# Mutating a nanobody against putidaredoxin

The target is bacterial putidaredoxin: MPSAVFELPDGAELVLDVPDDWSLMEAARRDGLEGIVAECGGGAICGTCHVQVDAAWFGRLDPPGMAEQALLEVVPERCPTSRLSCQVIMTPELDGIRLRVPSAQLEM

The starting nanobody, numbered sequentially along its chain: QVQLVETGGGSVQAGDSLTLSCAASERIDDFIVLGWYRQVPGKEREPVAALITFIGKPNYADSVEGRFTISRDNAKNTMYLRMSSLKPEDTAVYYCAAVRFDERGRFVDYWGQGTQVTVSS

Structure prediction before any mutation:
């Protein structure tokens, strides 16, 4: 089973099993990860599932589309490797992907 | 199924203005992002303008910033692209797009069929 490593704001690392074809946000929600606000998968506010992908992994992702790019412009703690975890879909090639959970998410 | 229909395309001279319209078959405030793209033959479709509906914030490509304005009229289920100071480089097929989430949180994109804009020097 593929896995992803989430670095929390306090520096702790969580390794989550992420089935193929699941988003990273879906696995984080399943396992109750505190730093990912649940509104992205069922609501109108996608910018609340923001993660910072490790530079070694960022280039392996498909580029974000226009909607994701627009939302990323307004998230707190945006960085060059920022993505919305609801749009990062697990494949065997991403097994072991590393990312950081920001200390704040977009609030509405 | 969501349908988007563009109108307002045509041929104009450099420096002219033109407004594109995109009518939606569903409420446009049910989408998270509304947008306009354009495509020159032989090239990839490129973003022109986007509107984040829940905060009302527009975003523009650098090449059109200050010249183009995205807007909407929720009562008419229509979005607009007002294009001013048009240049020959703006010649393209223009597509409107609307984006919402499916039940798994994935983006679902809906596209119009496109309208031609031709700017002559």
């Amino acid at each position: 089973m593929p896995s992803a490593v989430f670095e929390l704001p306090d520096g702790a690392e969580l390794v989550l099993d992420v089935p193929d074809d699941w988003s990273l946000m879906e696995a984080a929600r399943r396992d109750g990860l505190e730093g990912i606000v649940a509104e992205c998968g069922g609501g109108a506010i996608c910018g609340t599932c923001h993660v910072q992908v490790d530079a070694a992994w960022f280039g392996r992702l498909d580029p974000p589309g226009m909607a994701e790019q627009a939302l990323l412009e307004v998230v707190p703690e945006r960085c060059p490797t920022s993505r919305l975890s609801c749009q990062v879909i697990m494949t065997p090639e991403l097994d072991g992907i590393r990312l950081r959970v920001p200390s704040a998410q977009l609030e509405m | 199924q969501v349908q988007l229909v563009e109108t307002g395309g045509g041929s104009v001279q450099a420096g002219d203005s033109l407004t594109l319209s995109c009518a939606a078959s569903e409420r446009i405030d049910d989408f998270i992002v509304l947008g306009w793209y354009r495509q020159v033959p032989g090239k990839e479709r490129e973003p022109v303008a986007a509107l984040i509906t829940f905060i009302g914030k527009p975003n523009y490509a650098d090449s059109v910033e200050g010249r183009f304005t995205i807007s909407r009229d929720n009562a008419k289920n229509t979005m607009y692209l007002r294009m001013s100071s048009l240049k020959p480089e703006d010649t393209a097929v223009y597509y409107c797009a609307a984006v919402r989430f499916d039940e798994r949180g994935r983006f679902v994109d809906y596209w119009g069929q496109g309208t031609q804009v031709t700017v002559s020097s």

Every structure and every effect on binding here comes from computation, not experiment.

## The CDR loops

Problem 1. Binder CDR1 residues I32 and G35 graze target L71 and M66, respectively. Briefly: I32M+G35H and predicted binding?

Solution. Impairs it, so the starting design remains the incumbent, the best so far. H35 rests against target M66, while M32 only brushes target I45. These contacts do not explain the loss.

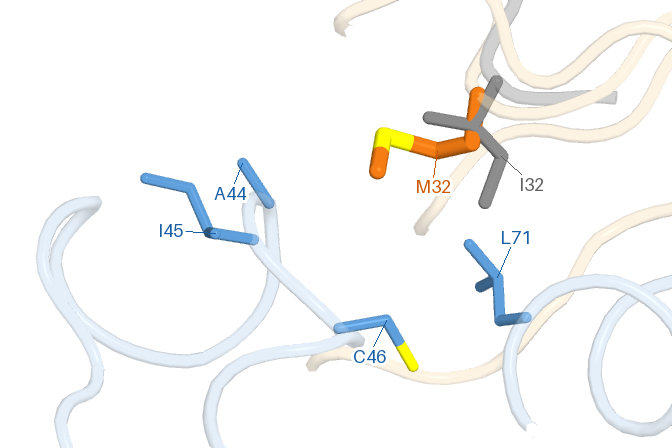
Binder I32M near target A44, I45, C46 and L71, with the old side chain gray, the new one orange and the target's residues blue. The close-ups each come from a single predicted structure, whose polar contacts are dashed; the text goes by what most predictions agree on, which may be fewer bonds.

Problem 2. In CDR3, binder G105 and F107 hydrogen-bond through their backbones to target Q87, and F107 lies against target A67, E68, L71 and Q87. Is G105S+F107H predicted to bind less or more avidly than the incumbent?

Solution. Less avidly. Both positions still bond to Q87, but H107 loses L71. A smaller, more polar ring may suit that hydrophobic spot less well, though S105 could also contribute.

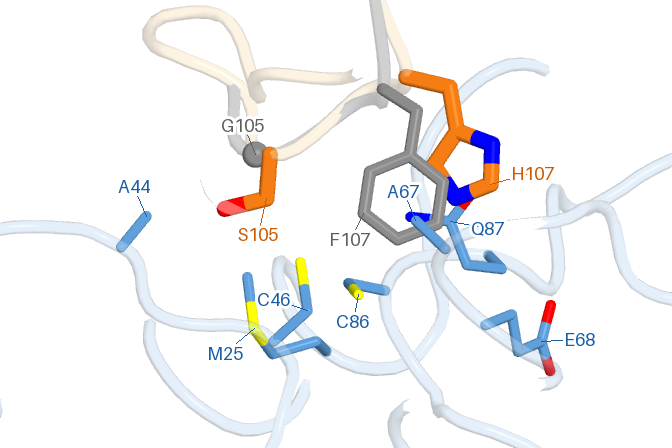
Binder G105S+F107H near target A67, E68 and Q87.

Problem 3. Binder F54, in CDR2, contacts target I45, L71, L106 and M108. Binder R106 engages target D21, E26 and I89, and F107 sits as before. Is F54M+R106M+F107T a tighter or looser predicted binder?

Solution. Far looser. The model cannot place this variant reliably, so its contacts are unknown. Losing both aromatic rings and a salt bridge together may be too much.

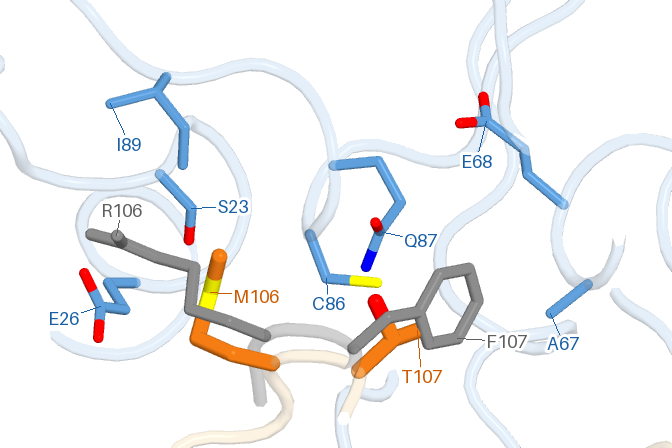
Binder R106M+F107T near target E26, Q87 and I89.

Problem 4. Binder I55 leans on target V74, and binder F101 on target A44. Predicted verdict on I55L+F101I?

Solution. Beneficial, and both mutations enter the incumbent. L55 reaches target M108, I101 skims target C40, A44 and C46, and binder F107 adds target L84. The aliphatic side chains may fit better, but neither is tested alone.

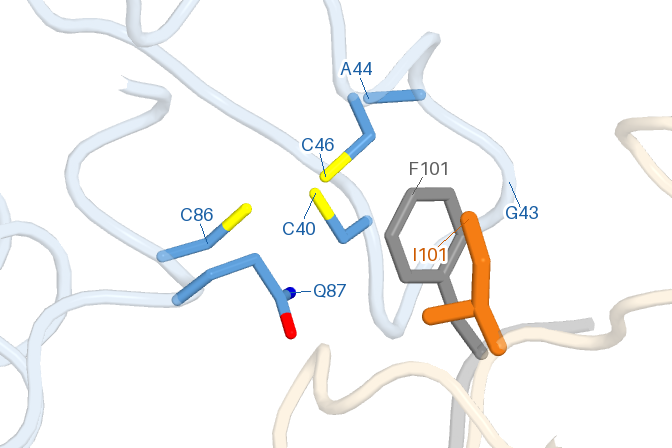
Binder F101I near target C40, A44 and C46.

## Around target M66 and A67

Problem 5. Binder G35 makes only slight contact with target M66. What does G35Y do to predicted binding?

Solution. Essentially nothing, and the incumbent stays. Y35 settles against M66, but binder A97 and V99 lose that methionine, among other shifts. The ring may simply trade one contact for another.

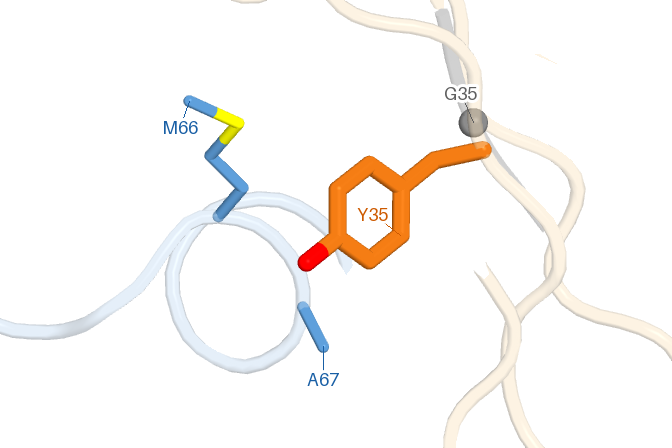
Binder G35Y beside target M66 and A67.

Problem 6. Binder V99, in CDR3, presses against target M66 and A67. Would you expect V99S to bind less or more avidly?

Solution. More avidly, the model says, and S99 is kept. Serine only grazes the same residues, so the contacts do not explain the gain. A smaller side chain might relieve crowding.

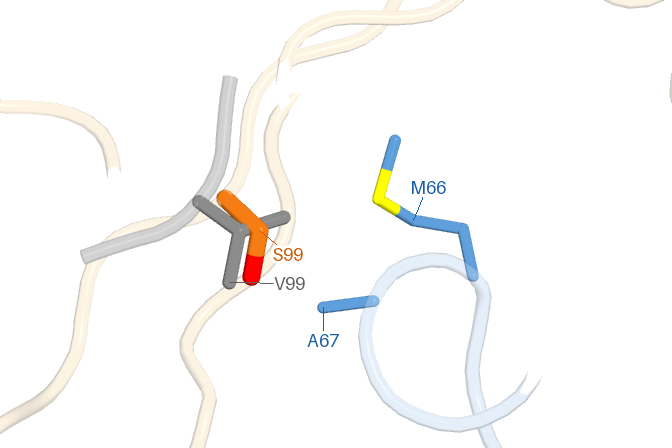
Binder V99S beside target M66 and A67.

## The CDR3 loop and its CDR2 neighbors

Problem 7. Binder I101 brushes target A44 and I45, G105 bonds to target Q87, and F107 covers target A67, E68, L71, L84 and Q87. Is I101T+G105F+F107P modelled as tighter or looser than the incumbent?

Solution. Looser. T101 hydrogen-bonds to the target G43 backbone, and F105 spreads over target M25, C40, G43, A44 and C86. P107, however, only skims Q87. Proline has neither an aromatic ring nor a backbone NH, and those losses may outweigh the additions.

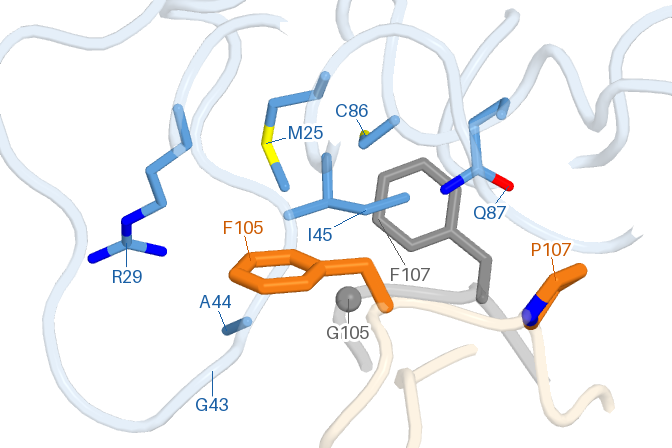
Binder G105F+F107P near target M25, A44, C86 and Q87.

Problem 8. Binder F54 now rests on target L71 and M108. Computed verdict on F54W?

Solution. Neutral, so F54 stays. W54 keeps M108 and exchanges L71 for target C46 and L106. This hydrophobic patch seems to accept either ring.

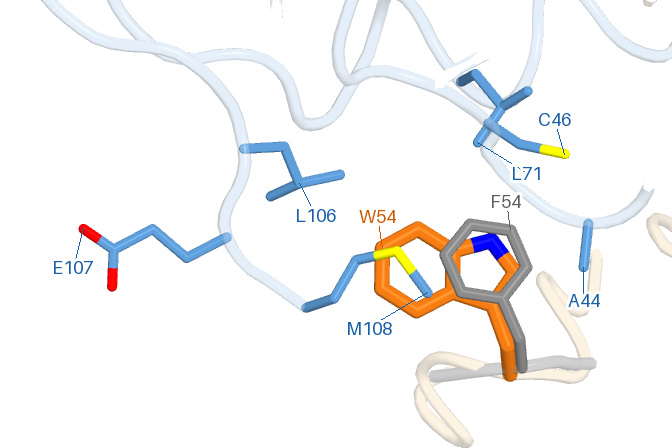
Binder F54W near target C46, L71, L106 and M108.

Problem 9. Binder A97, at the base of CDR3, lightly touches target M66. Briefly: A97M and predicted binding?

Solution. No clear effect, and A97 stays. M97 lies against M66, while binder V33 gives up target M66 and A70 and gains L71. Contacts appear to be redistributed without net benefit.

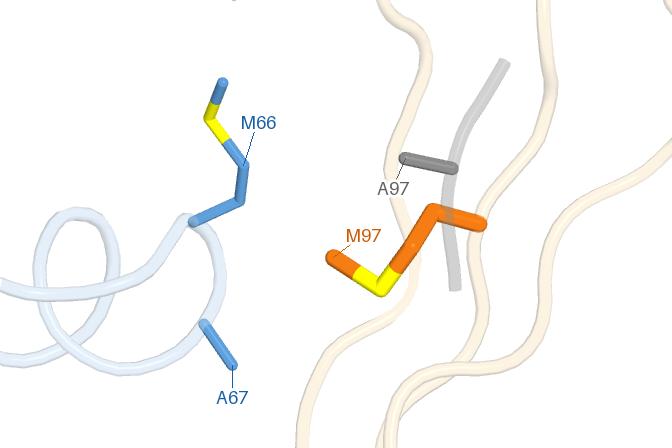
Binder A97M beside target M66 and A67.

Problem 10. In CDR2, binder L55 contacts target L106, and N59 skims target A70, E73 and V74. Does the model have L55I+N59T binding less or more avidly?

Solution. About equally avidly, leaving the incumbent unchanged. I55 grazes target V74, and T59 grazes E73 and V74. Both positions probably lie at the tolerant rim of the interface.

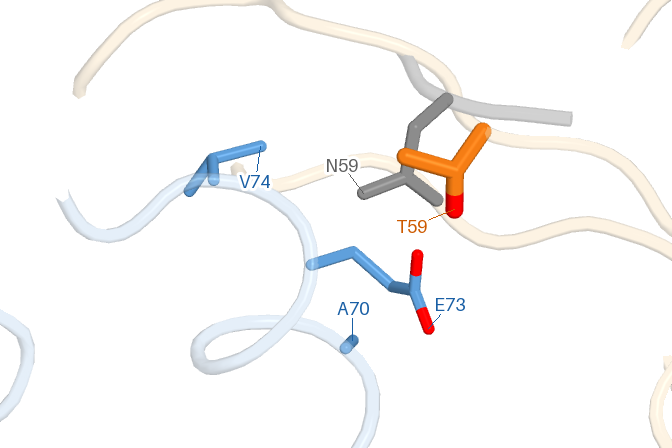
Binder N59T near target A70, E73 and V74.

Problem 11. Binder I52 sits against target L71 and V74, and F107 spans target A67, E68, L71, L84 and Q87. Is I52T+F107A a tighter or looser predicted binder?

Solution. Much looser. T52 just reaches target A70, and A107 retains only the backbone bond to Q87. Both mutations uncover L71, so lost hydrophobic burial is the likely cause.

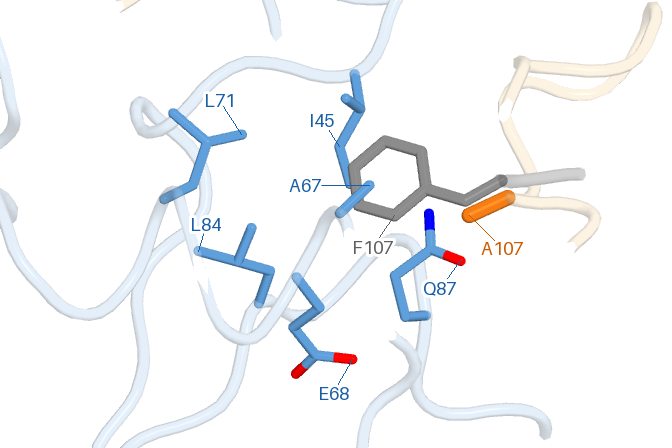
Binder F107A near target A67, E68, L71 and Q87.

## The target's cysteine-rich loop and its surroundings

Problem 12. Binder I32 grazes target A67, G35 has no persistent partner, and I101 brushes target A44 and I45. Predicted verdict on I32T+G35Y+I101L?

Solution. Beneficial, and all three join the incumbent. T32 touches target A44 and hydrogen-bonds to its backbone. Y35 covers target M66 and bonds to the A67 backbone, while L101 nestles against target C40 and C46. Hydroxyls paired with backbone groups and a snugger leucine could each help. G35Y alone was neutral, so any benefit from it presumably depends on its new surroundings.

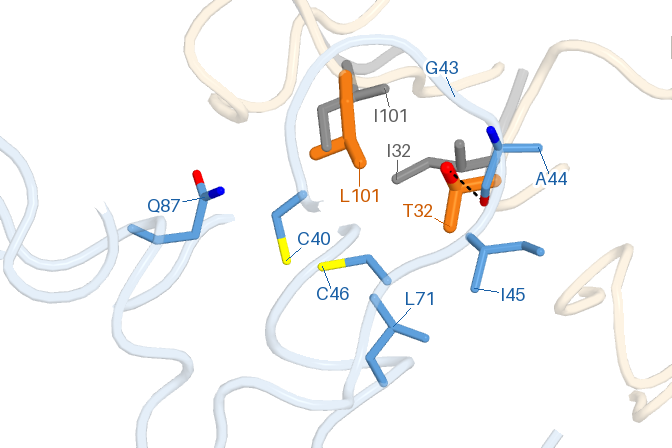
Binder I32T+I101L near target C40, A44 and C46.

Problem 13. Binder L101 lies against target C40 and C46. What does L101W do to predicted binding?

Solution. Impairs it. W101 keeps C46 but swaps C40 for target I45, and binder F107 loses C46. The indole is probably too bulky to sit where leucine does.

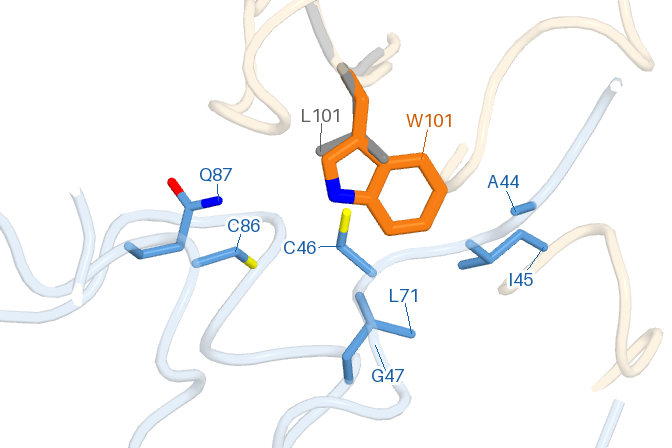
Binder L101W near target I45 and C46.

Problem 14. Binder L101 meets target C40 and C46, while F107 contacts target C46, A67, L71 and Q87. Is L101R+F107P expected to bind less or more avidly?

Solution. Far less avidly, and the binder shifts on the target. R101 touches target I45, P107 only skims target C86 and Q87, and binder Y35 loses M66 and A67. A charge at a nonpolar site and the missing ring could both contribute.

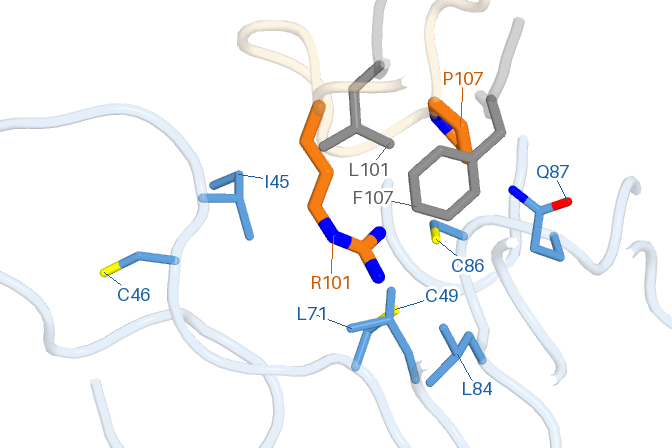
Binder L101R+F107P near target I45, C46, C86 and Q87.

Problem 15. Binder T32 bonds to target A44, E103 in CDR3 grazes target G41, and F107 is unchanged. Relative to the incumbent, is T32K+E103S+F107H predicted to be tighter or looser?

Solution. Far looser. The binder moves, and none of the new residues holds a lasting contact. Giving up the T32 hydrogen bond along with the F107 ring plausibly unseats it.

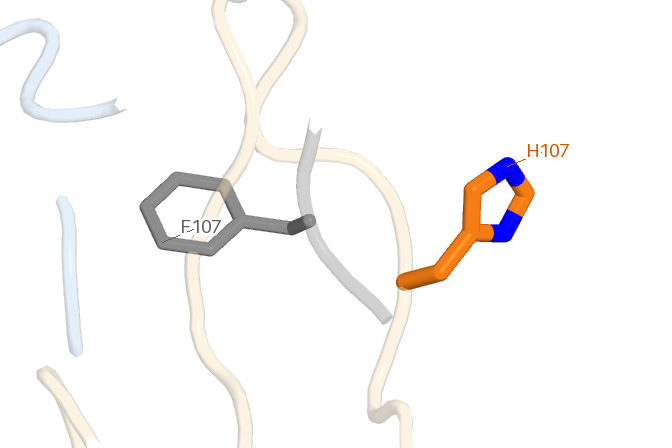
Binder F107H, with the earlier binder superimposed on the variant's pose.

## The acidic patch at target D21 and E26

Problem 16. Binder R106 forms salt bridges with target D21 and E26, bonds to the D21 backbone and touches target I89. Computed verdict on R106L?

Solution. Neutral, so R106 stays. L106 rests on target Q87 and I89, and binder R104 loses its D21 salt bridge. Exposed salt bridges often contribute little because water competes for the charges, and nonpolar contact may compensate here.

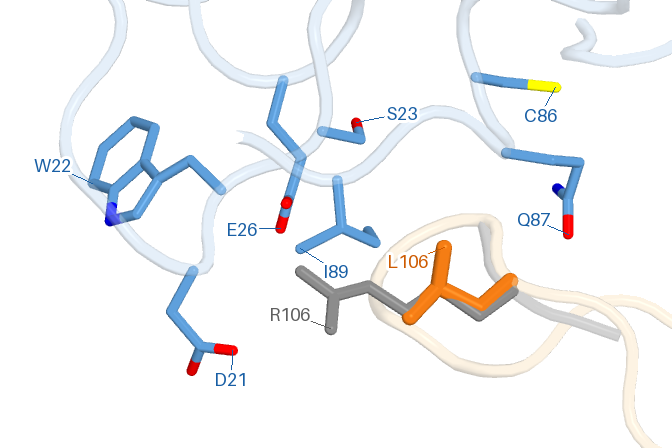
Binder R106L near target D21, E26, Q87 and I89.

## What the target wants

The best design comes from trial 12 and carries I32T+G35Y+I55L+V99S+F101L relative to the start. It has a confidently modelled interface and is predicted to bind far better than the starting nanobody.

Its sequence is: QVQLVETGGGSVQAGDSLTLSCAASERIDDFTVLYWYRQVPGKEREPVAALITFLGKPNYADSVEGRFTISRDNAKNTMYLRMSSLKPEDTAVYYCAASRLDERGRFVDYWGQGTQVTVSS

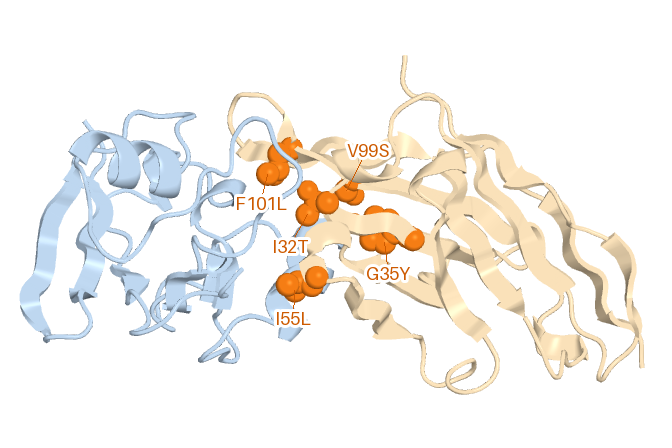
The whole final complex, with the target pale blue, the binder pale orange and side chains that differ from the start as orange spheres.

The predictions favor hydrophobic cover around target C46 and L71, supplied by binder F107, I52 and an aromatic residue at 54. Every variant lacking F107 fares worse, although it is never mutated alone. Binder 101 suits a medium aliphatic side chain, with leucine fitting against target C40 and C46, and binder 99 prefers serine to valine. T32 and Y35, adopted together with L101, offer hydroxyls to the target backbone at A44 and A67.

Binder G105 and F107 hold target Q87 through their backbones. R104 and R106 face acidic target D21 and E26, though leucine serves about as well at 106. Binder positions 55, 59 and 97 tolerate the changes tried.

The predictions argue against tryptophan at binder 101 and against combinations that put a small or polar residue, or proline, at 107. They also give no reason to add bulk merely to touch target M66.